Student: The target is an ArsR family transcriptional regulator from Flaviflexus.

Target sequence: MSVIPVGGPRPMAEALNEATPLTRQQRRLLDLLADLGRAVTVVELSETLDSHPNTVREHLAVLEGHGLVNSSTVPGKGRGRPRKVYRTNAGARGAPARHLVGLVTAALKALPEETARADAYHWGETWGDDIAASRVFSAENGLVEGVASLMADMGFAPEPTETSDTCINLTQCPLLTSSRTVPPGLCEIHQGMIDRLLETEAPGRRGQVEPFAEPHACRLTLHM

Starting minibinder sequence: MTEEEYYEIFSKKSRKELLKIAKERLEDTKKEKKKVSPEPHFDFTLLRLFRRIVIHIIEKQDPTNELMAEFMAKMFKAYEDLVELANQ

Modelled complex:
């Protein structure tokens, strides 16, 4: 079951969108489209938002004008009129990660809940193996710095803690949607990646991801 | 190509065809590591992760044809966008 945690890191997709001056209602609509991750009609959006279709159309026009949403036409049912559908334009106006986040969320929701965490953890392990194989990780200046540097490159926006040299606050999350809902397995992907990366790059060391441990961050702790 | 154009292509294919395409595309990604800046390099590992996820879902969870087409479209569009970003 998905939850909306109190506190925690900021979705990276949200940070990428903040330079655009949107009203609260327009941002709510944009976030909904991003969370849905598919093309949808005004009727579906209106029903989901419990808003009048004309209001939704006005907001979509603004979002489209900023290049944040695209529209297209799909065939109607049977011989009905073509329908106009809308989707976020993450690939043209933002980082590709926003498209991929929608895919991760949809995939996790398609898993049986009882196996979702284990399957997601394994997906994370394969990710860690791929990162190690690509040789982008370096601990030349120490393990904590190397892990923090990798987390920065991936969009986690790491910050040091004042209380521990082996603890890193991750203030953004590239896997988290703008709705901030967390399906079972989402954080296990990250944990699996860290575990396998360290198994290869720093045998004998362990990393623990504590999801949403701080008001503005997840916490990553390196142990030996 | 747009994500919608990809969706139209994939919505006309069988589960078996989609699985074959997804598996073949993953292997092709290994051959396309030319002249990519360091910043997008980890993005290719992320793309490989998502292709493994899509293959897993198609093989193991019997999704609807619509969901499979949507996953395939997202995967191919994400690849296009990543390559385009890397070439900027």
């Amino acid at each position: 079951m998905s939850v909306i945690p109190v506190g925690g890191p900021r979705p990276m997709a949200e940070a990428l969108n903040e330079a655009t001056p949107l009203t609260r209602q327009q941002r709510r609509l944009l976030d909904l489209l991003a969370d849905l991750g598919r093309a949808v009609t005004v009727v579906e959006l209106s029903e989901t938002l419990d808003s009048h279709p004309n209001t939704v159309r006005e907001h979509l026009a603004v979002l489209e004008g900023h290049g944040l949403v695209n529209s297209s036409t799909v065939p109607g049912k049977g011989r009905g009129r073509p329908r106009k559908v809308y989707r976020t334009n993450a690939g043209a106006r933002g980082a590709p990660a926003r498209h991929l986040v929608g895919l991760v969320t949809a995939a996790l929701k398609a898993l049986p809940e009882e196996t979702a965490r284990a399957d997601a953890y394994h997906w994370g392990e394969t990710w860690g193996d791929d990162i190690a194989a690509s040789r982008v990780f370096s601990a030349e200046n120490g393990l904590v710095e190397g892990v923090a540097s990798l987390m920065a490159d991936m969009g986690f926006a790491p910050e040091p803690t004042e209380t521990s040299d082996t603890c890193i606050n991750l203030t953004q999350c590239p896997l988290l949607t703008s709705s901030r809902t967390v399906p079972p397995g989402l954080c296990e992907i990250h944990q699996g990646m860290i575990d396998r990366l360290l198994e290869t790059e720093a045998p004998g060391r362990r990393g623990q991801v504590e999801p949403f441990a701080e008001p503005h961050a997840c916490r990553l702790t390196l142990h030996m | 190509m747009t994500e919608e154009e990809y969706y139209e292509i994939f919505s006309k294919k069988s589960r078996k065809e989609l699985l074959k395409i997804a598996k073949e595309r993953l292997e092709d990604t290994k051959k396309e590591k030319k002249k990519v800046s360091p910043e997008p390099h980890f993005d290719f590992t992320l793309l490989r992760l998502f292709r493994r996820i899509v293959i897993h879902i198609i093989e193991k969870q019997d999704p609807t044809n619509e969901l499979m087409a949507e996953f395939m479209a997202k995967m191919f569009k994400a690849y296009e966008d990543l390559v385009e970003l890397a070439n900027q």

Tutor: Every structure and binding effect we discuss is a computational prediction, with no measurement behind it.

Student: What do the binder swaps I53F and V54W do?

Tutor: The design ranks far lower than the start, which remains the running best. In the binder's helix 3, I53 originally rests against target W123, and V54 against target L103. The larger rings may not fit there, but the variant has no reliably modelled placement to confirm that.

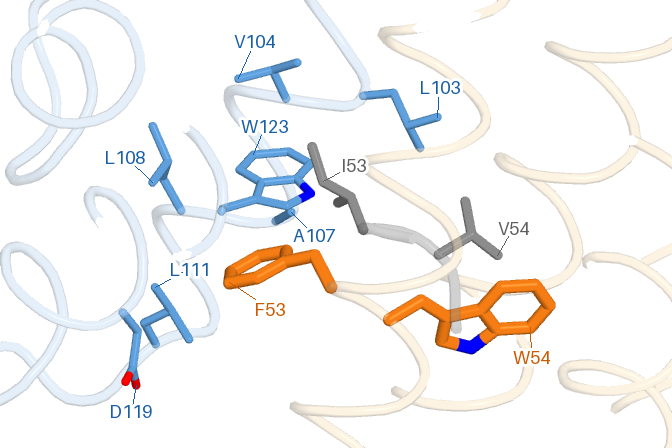
I53F and V54W near target L103, A107 and W123, with old side chains gray, new ones orange and target residues blue. Throughout, dashed lines are the polar contacts of just the one model drawn; the text counts only contacts that most of the models share.

Student: How about F42Y with I53V?

Tutor: Predicted affinity decreases. Binder position 42, also in helix 3, still touches target D153 and M154, and position 53 still meets target W123. However, the binder shifts, and its I57 loses target L111 while its F71 loses target A106. Either the added hydroxyl or the shorter valine could be responsible.

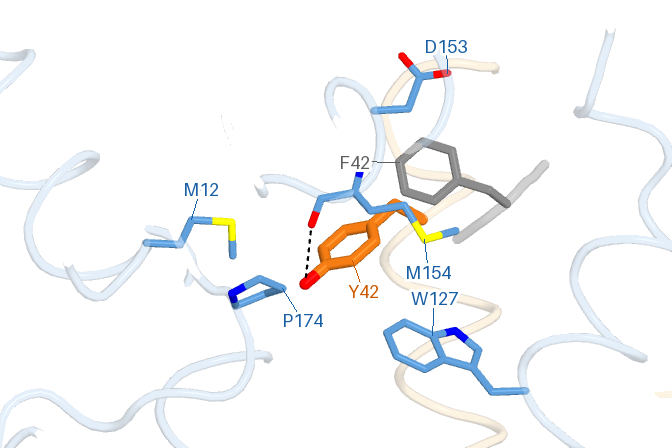
F42Y beside target W127, D153 and M154.

Student: And T45F with I57W?

Tutor: Computed binding goes down. Binder T45 hydrogen-bonds to target W127 and touches D130 and I131. Phenylalanine has a backbone hydrogen bond to W127 but trades D130 for target S134 and V136. Binder I57 nestles among target A107, A110, L111 and W123, whereas tryptophan reaches only A110, so a bigger side chain need not pack more fully.

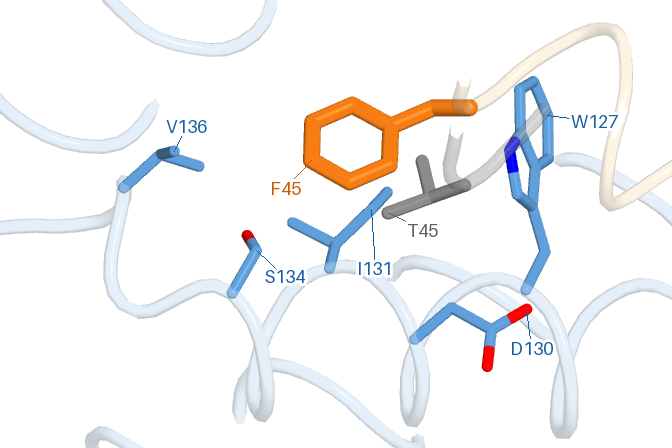
T45F among target W127, D130, I131 and S134.

Student: What happens with V54A and D81E?

Tutor: This pair is expected to hurt. In binder helix 4, the longer E81 keeps target P96 and adds a salt bridge to target R98 and a hydrogen bond to H99. But alanine at binder position 54 loses target L103, and the binder moves. Those changes may outweigh the new polar contacts.

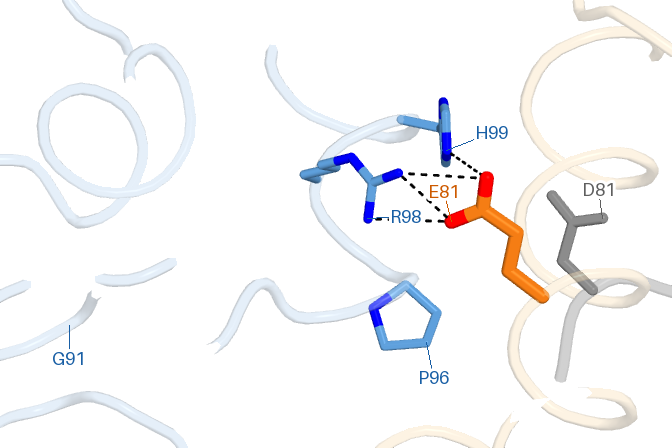
D81E near target P96, R98 and H99.

Student: What about F42R and L49K?

Tutor: Predicted affinity decreases sharply. Binder F42 normally lies against target D153 and M154, and binder L49 against target W123 and W127. No dependable complex emerges for the variant, plausibly because burying positive charges on this largely nonpolar surface is costly.

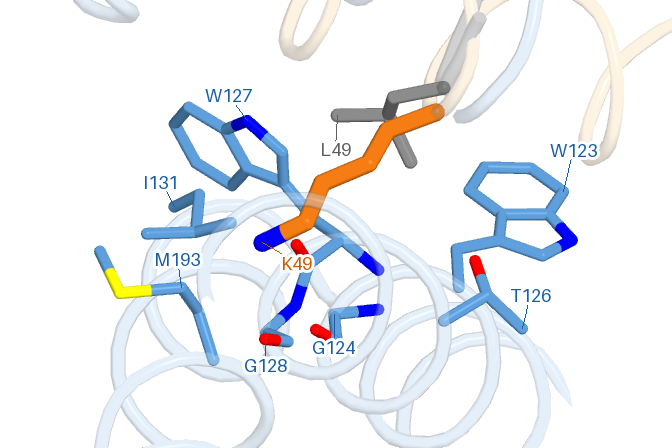
L49K near target W123 and W127, with the variant laid onto the earlier design's placement.

Student: Suppose the swaps are F42S and L46V.

Tutor: Computed binding goes down a long way. Binder S42 hydrogen-bonds to the backbone of target D153 and still touches M154. Binder V46 keeps leucine's contact with target W127 and adds L100, while binder F50 loses target V104. Both new side chains are smaller, so they probably bury less nonpolar surface despite staying in contact.

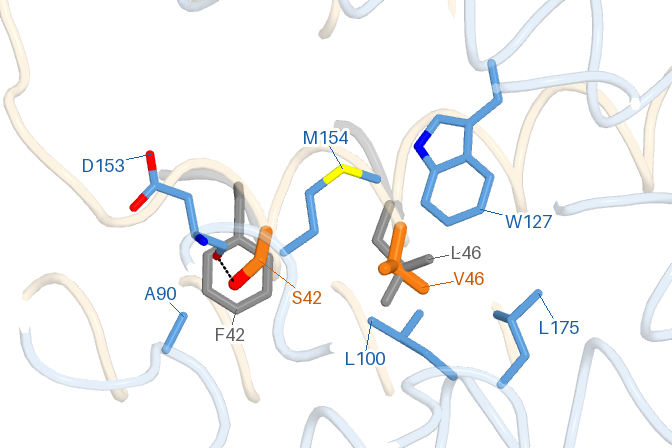
F42S and L46V near target L100, W127, D153 and M154, with the old binder laid onto the new placement.

Student: How do L49Y and Q61D fare?

Tutor: They rank far below the running best, with no trustworthy placement on the target. Tyrosine may crowd the space binder L49 fills beside target W123 and W127. Aspartate brings a charge to the binder loop where Q61 touches nonpolar target L111 and P112. Either could be at fault.

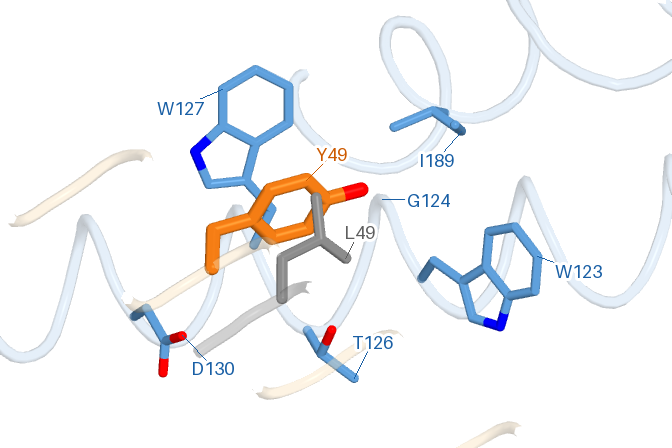
L49Y beside target W123, W127 and I189.

Student: What comes of R51M and A78Q?

Tutor: Predicted affinity increases, and this design becomes the running best. Binder position 51 has no lasting target contact before or after. In helix 4, binder A78 touches only target L100, while the longer glutamine also reaches L103. The binder resettles, bringing its L49 against target I189 and giving up some contacts elsewhere. The added reach may help, but the swaps' effects cannot be separated.

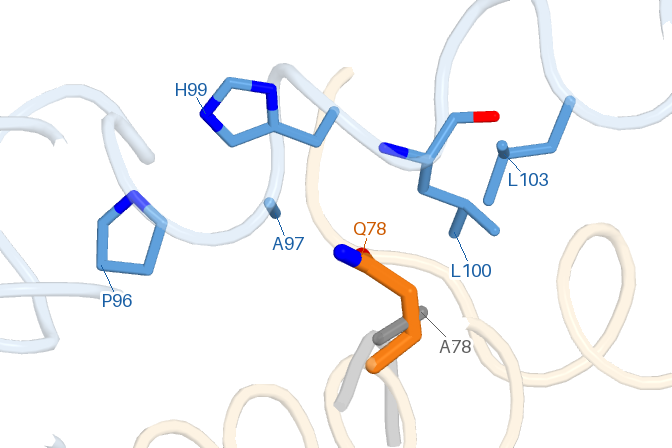
A78Q near target H99, L100 and L103, with the old binder laid onto the new placement.

Student: With those carried forward, what do F50M and K74I do?

Tutor: The design ranks lower. Binder F50 now spans target L103, V104 and A107, whereas methionine touches only L100. Binder position 74 moves from target L103 to H99, and binder L49 loses target I189. A broad ring may cover this stretch of target helix better than a flexible chain.

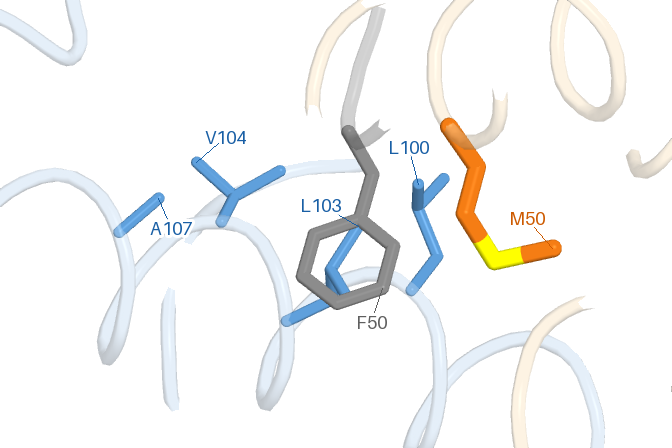
F50M alongside target L100, L103, V104 and A107.

Student: And L46M with L82F?

Tutor: Computed binding is about the same, so neither is kept. Methionine at binder position 46 holds target W127 and exchanges L100 for P174. Binder F82 reaches target P96, where leucine has no consistent partner. Extra contacts do not automatically improve a design.

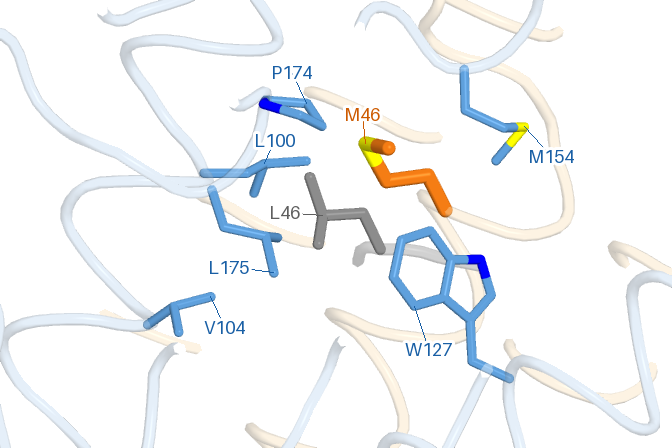
L46M among target L100, W127 and P174.

Student: What about N65Q and E70S?

Tutor: Computed binding goes up, and both swaps join the running best. Neither of these helix 4 positions makes lasting contact with the target, before or after. The binder's placement changes, but the contacts do not explain the gain.

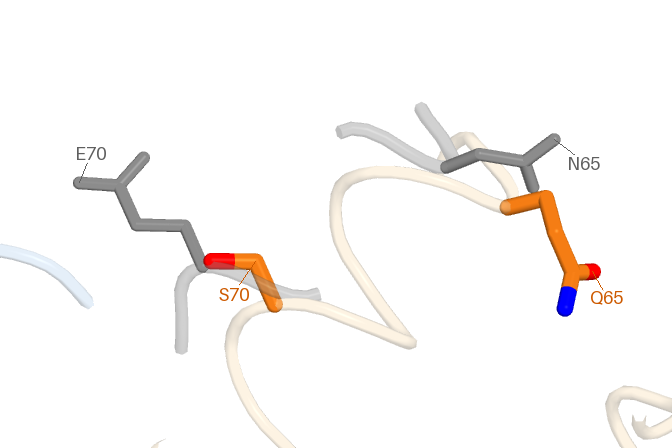
N65Q and E70S, with no target residue close enough to draw.

Student: From there, how do L46F and Q78L do?

Tutor: They are expected to hurt. Binder L46 touches target A97, L100 and W127; phenylalanine keeps W127 but otherwise meets P174 and L175. Binder Q78 now hydrogen-bonds to target H99 and lies along L100 and L103. Leucine's side chain cannot form that bond and touches only target P96, which suggests that glutamine's polar tip is useful here.

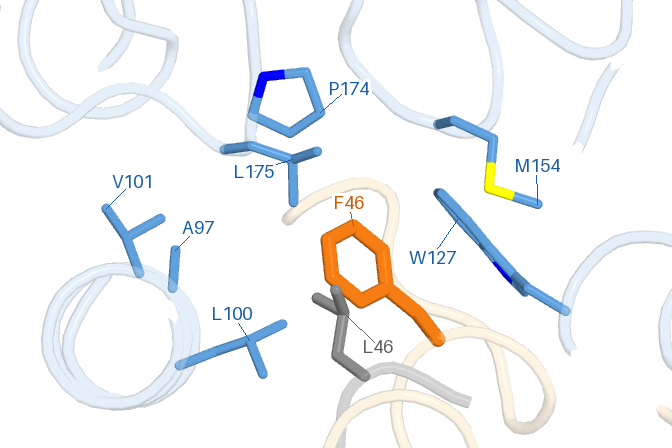
L46F near target A97, L100, W127, P174 and L175.

Student: What is the effect of F42H with L82Y?

Tutor: Predicted affinity decreases. Binder F42 sits against target W127 and M154, but the smaller, more polar histidine holds neither. Binder Y82 settles onto target P96 and L100, which leucine only grazes. That apparently fails to compensate, and binder H41 also loses its hydrogen bond to target S134.

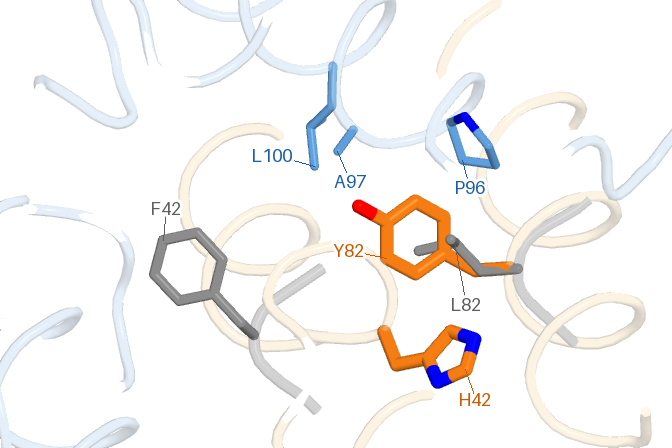
F42H and L82Y with target P96, A97 and L100, the old binder laid onto the new placement.

Student: How about F50I and I53Y?

Tutor: That design ranks far lower. Binder position 50 keeps target L103 and V104 but trades A107 for L100. Binder Y53 retains isoleucine's contacts with target A107, L108 and W123 and adds L111. Yet the binder shifts, pulling its F42 off target W127 and its L46 off target A97. Tyrosine's bulk may unsettle helix 3, though losing the ring at 50 could also matter.

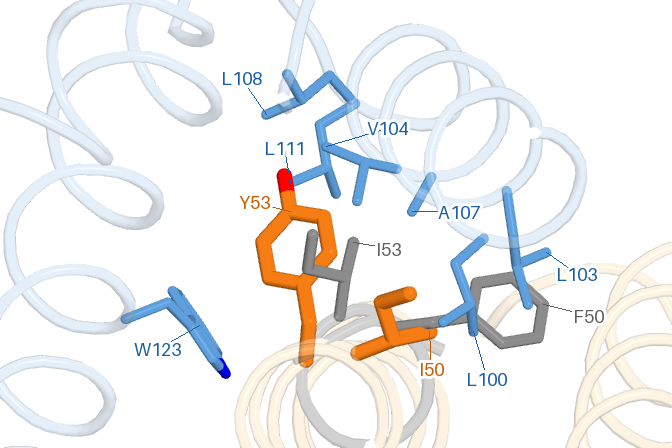
I53Y and F50I near target L103, V104, A107, L108 and W123.

Student: And I53L with E84D?

Tutor: Predicted affinity is essentially unchanged, and the running best stands. Binder L53 keeps target A107, L108 and W123 and adds V104, while binder L49 loses target I189. Neither acid at binder position 84 engages the target. Leucine seems tolerated because it matches isoleucine in size and nonpolar character.

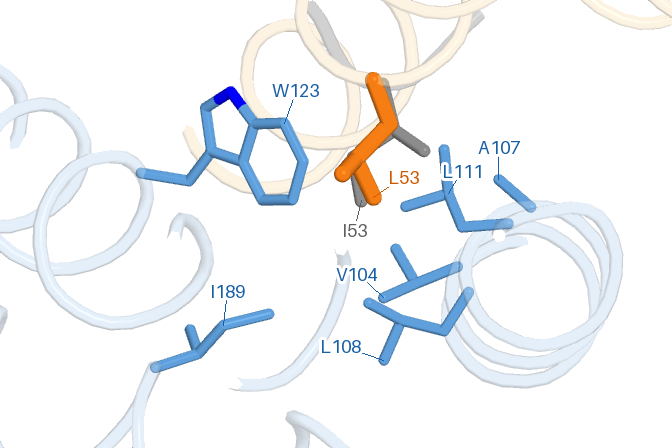
I53L among target V104, A107, L108 and W123.

Student: What do F71I and L85Y give?

Tutor: Computed binding goes down. In helix 4, binder F71 covers target A106, A107 and A110, and isoleucine loses that patch. Binder Y85 also lacks leucine's faint contact with target P96. Alanines project very little, so reaching them probably takes a large side chain.

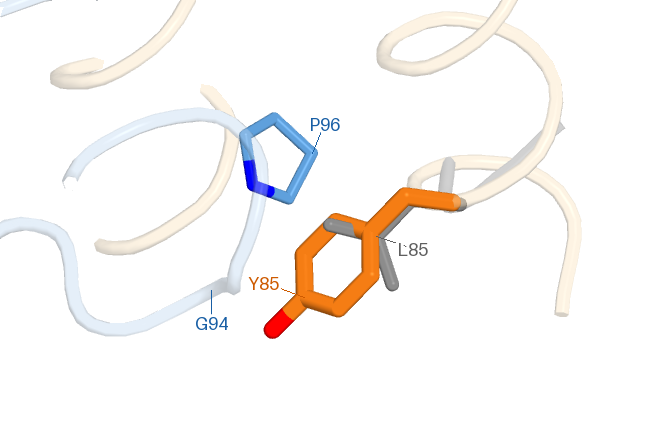
L85Y near target G94 and P96, with the old binder laid onto the new placement.

Student: What happens with K35T and I53Y?

Tutor: Predicted affinity decreases greatly, and the complex cannot be modelled with confidence. Binder K35 lies in a loop with no regular target partner, whereas binder I53 fits against target A107, L108 and W123. The tyrosine is therefore the likelier cause, in line with the other designs carrying a ring at 53.

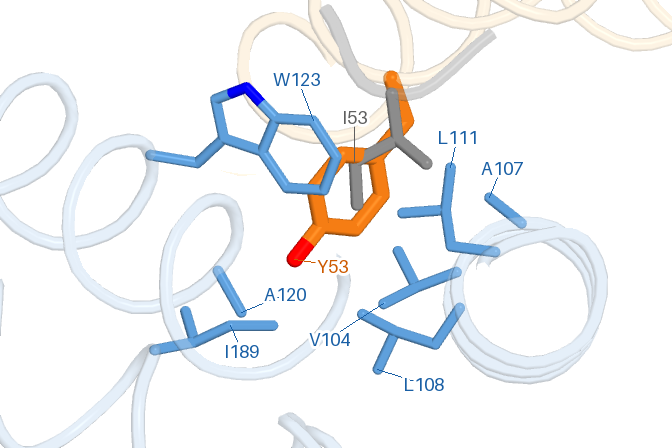
I53Y near target A107, L108, L111 and W123.

Student: Which design is best overall?

Tutor: The one carrying R51M, N65Q, E70S and A78Q. It ranks far higher than the start, and its interface is predicted with confidence.

Its sequence is: MTEEEYYEIFSKKSRKELLKIAKERLEDTKKEKKKVSPEPHFDFTLLRLFMRIVIHIIEKQDPTQELMASFMAKMFKQYEDLVELANQ

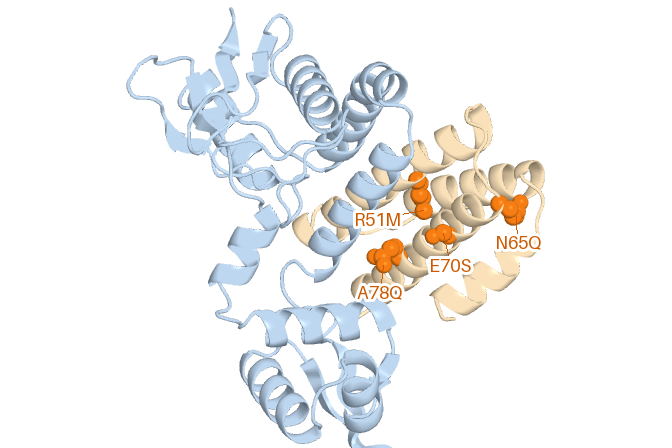
The whole final complex, with the target pale blue, the binder pale orange and side chains that differ from the start as orange spheres.

Student: So what does this target want from a binder?

Tutor: The predictions favor a closely fitted nonpolar face on binder helix 3. That means phenylalanine at 42 for target W127 and M154, leucines at 46 and 49 around target W127, and phenylalanine at 50 over target L103, V104 and A107. Isoleucine or leucine suits 53 beside target W123, and isoleucine suits 57 beside target L111. Along the polar edge, binder H41 and T45 hydrogen-bond to target S134 and W127 respectively, and binder R48 and R52 form salt bridges with target D130.

On binder helix 4, they favor phenylalanine at 71 over the target's alanine patch and glutamine at 78 beside target H99. Because the swaps come in pairs, each preference is an inference. With that caution, the predictions favor avoiding aromatic rings at binder position 53, charge or extra bulk at 49, and replacement of the phenylalanines at 42, 50 and 71.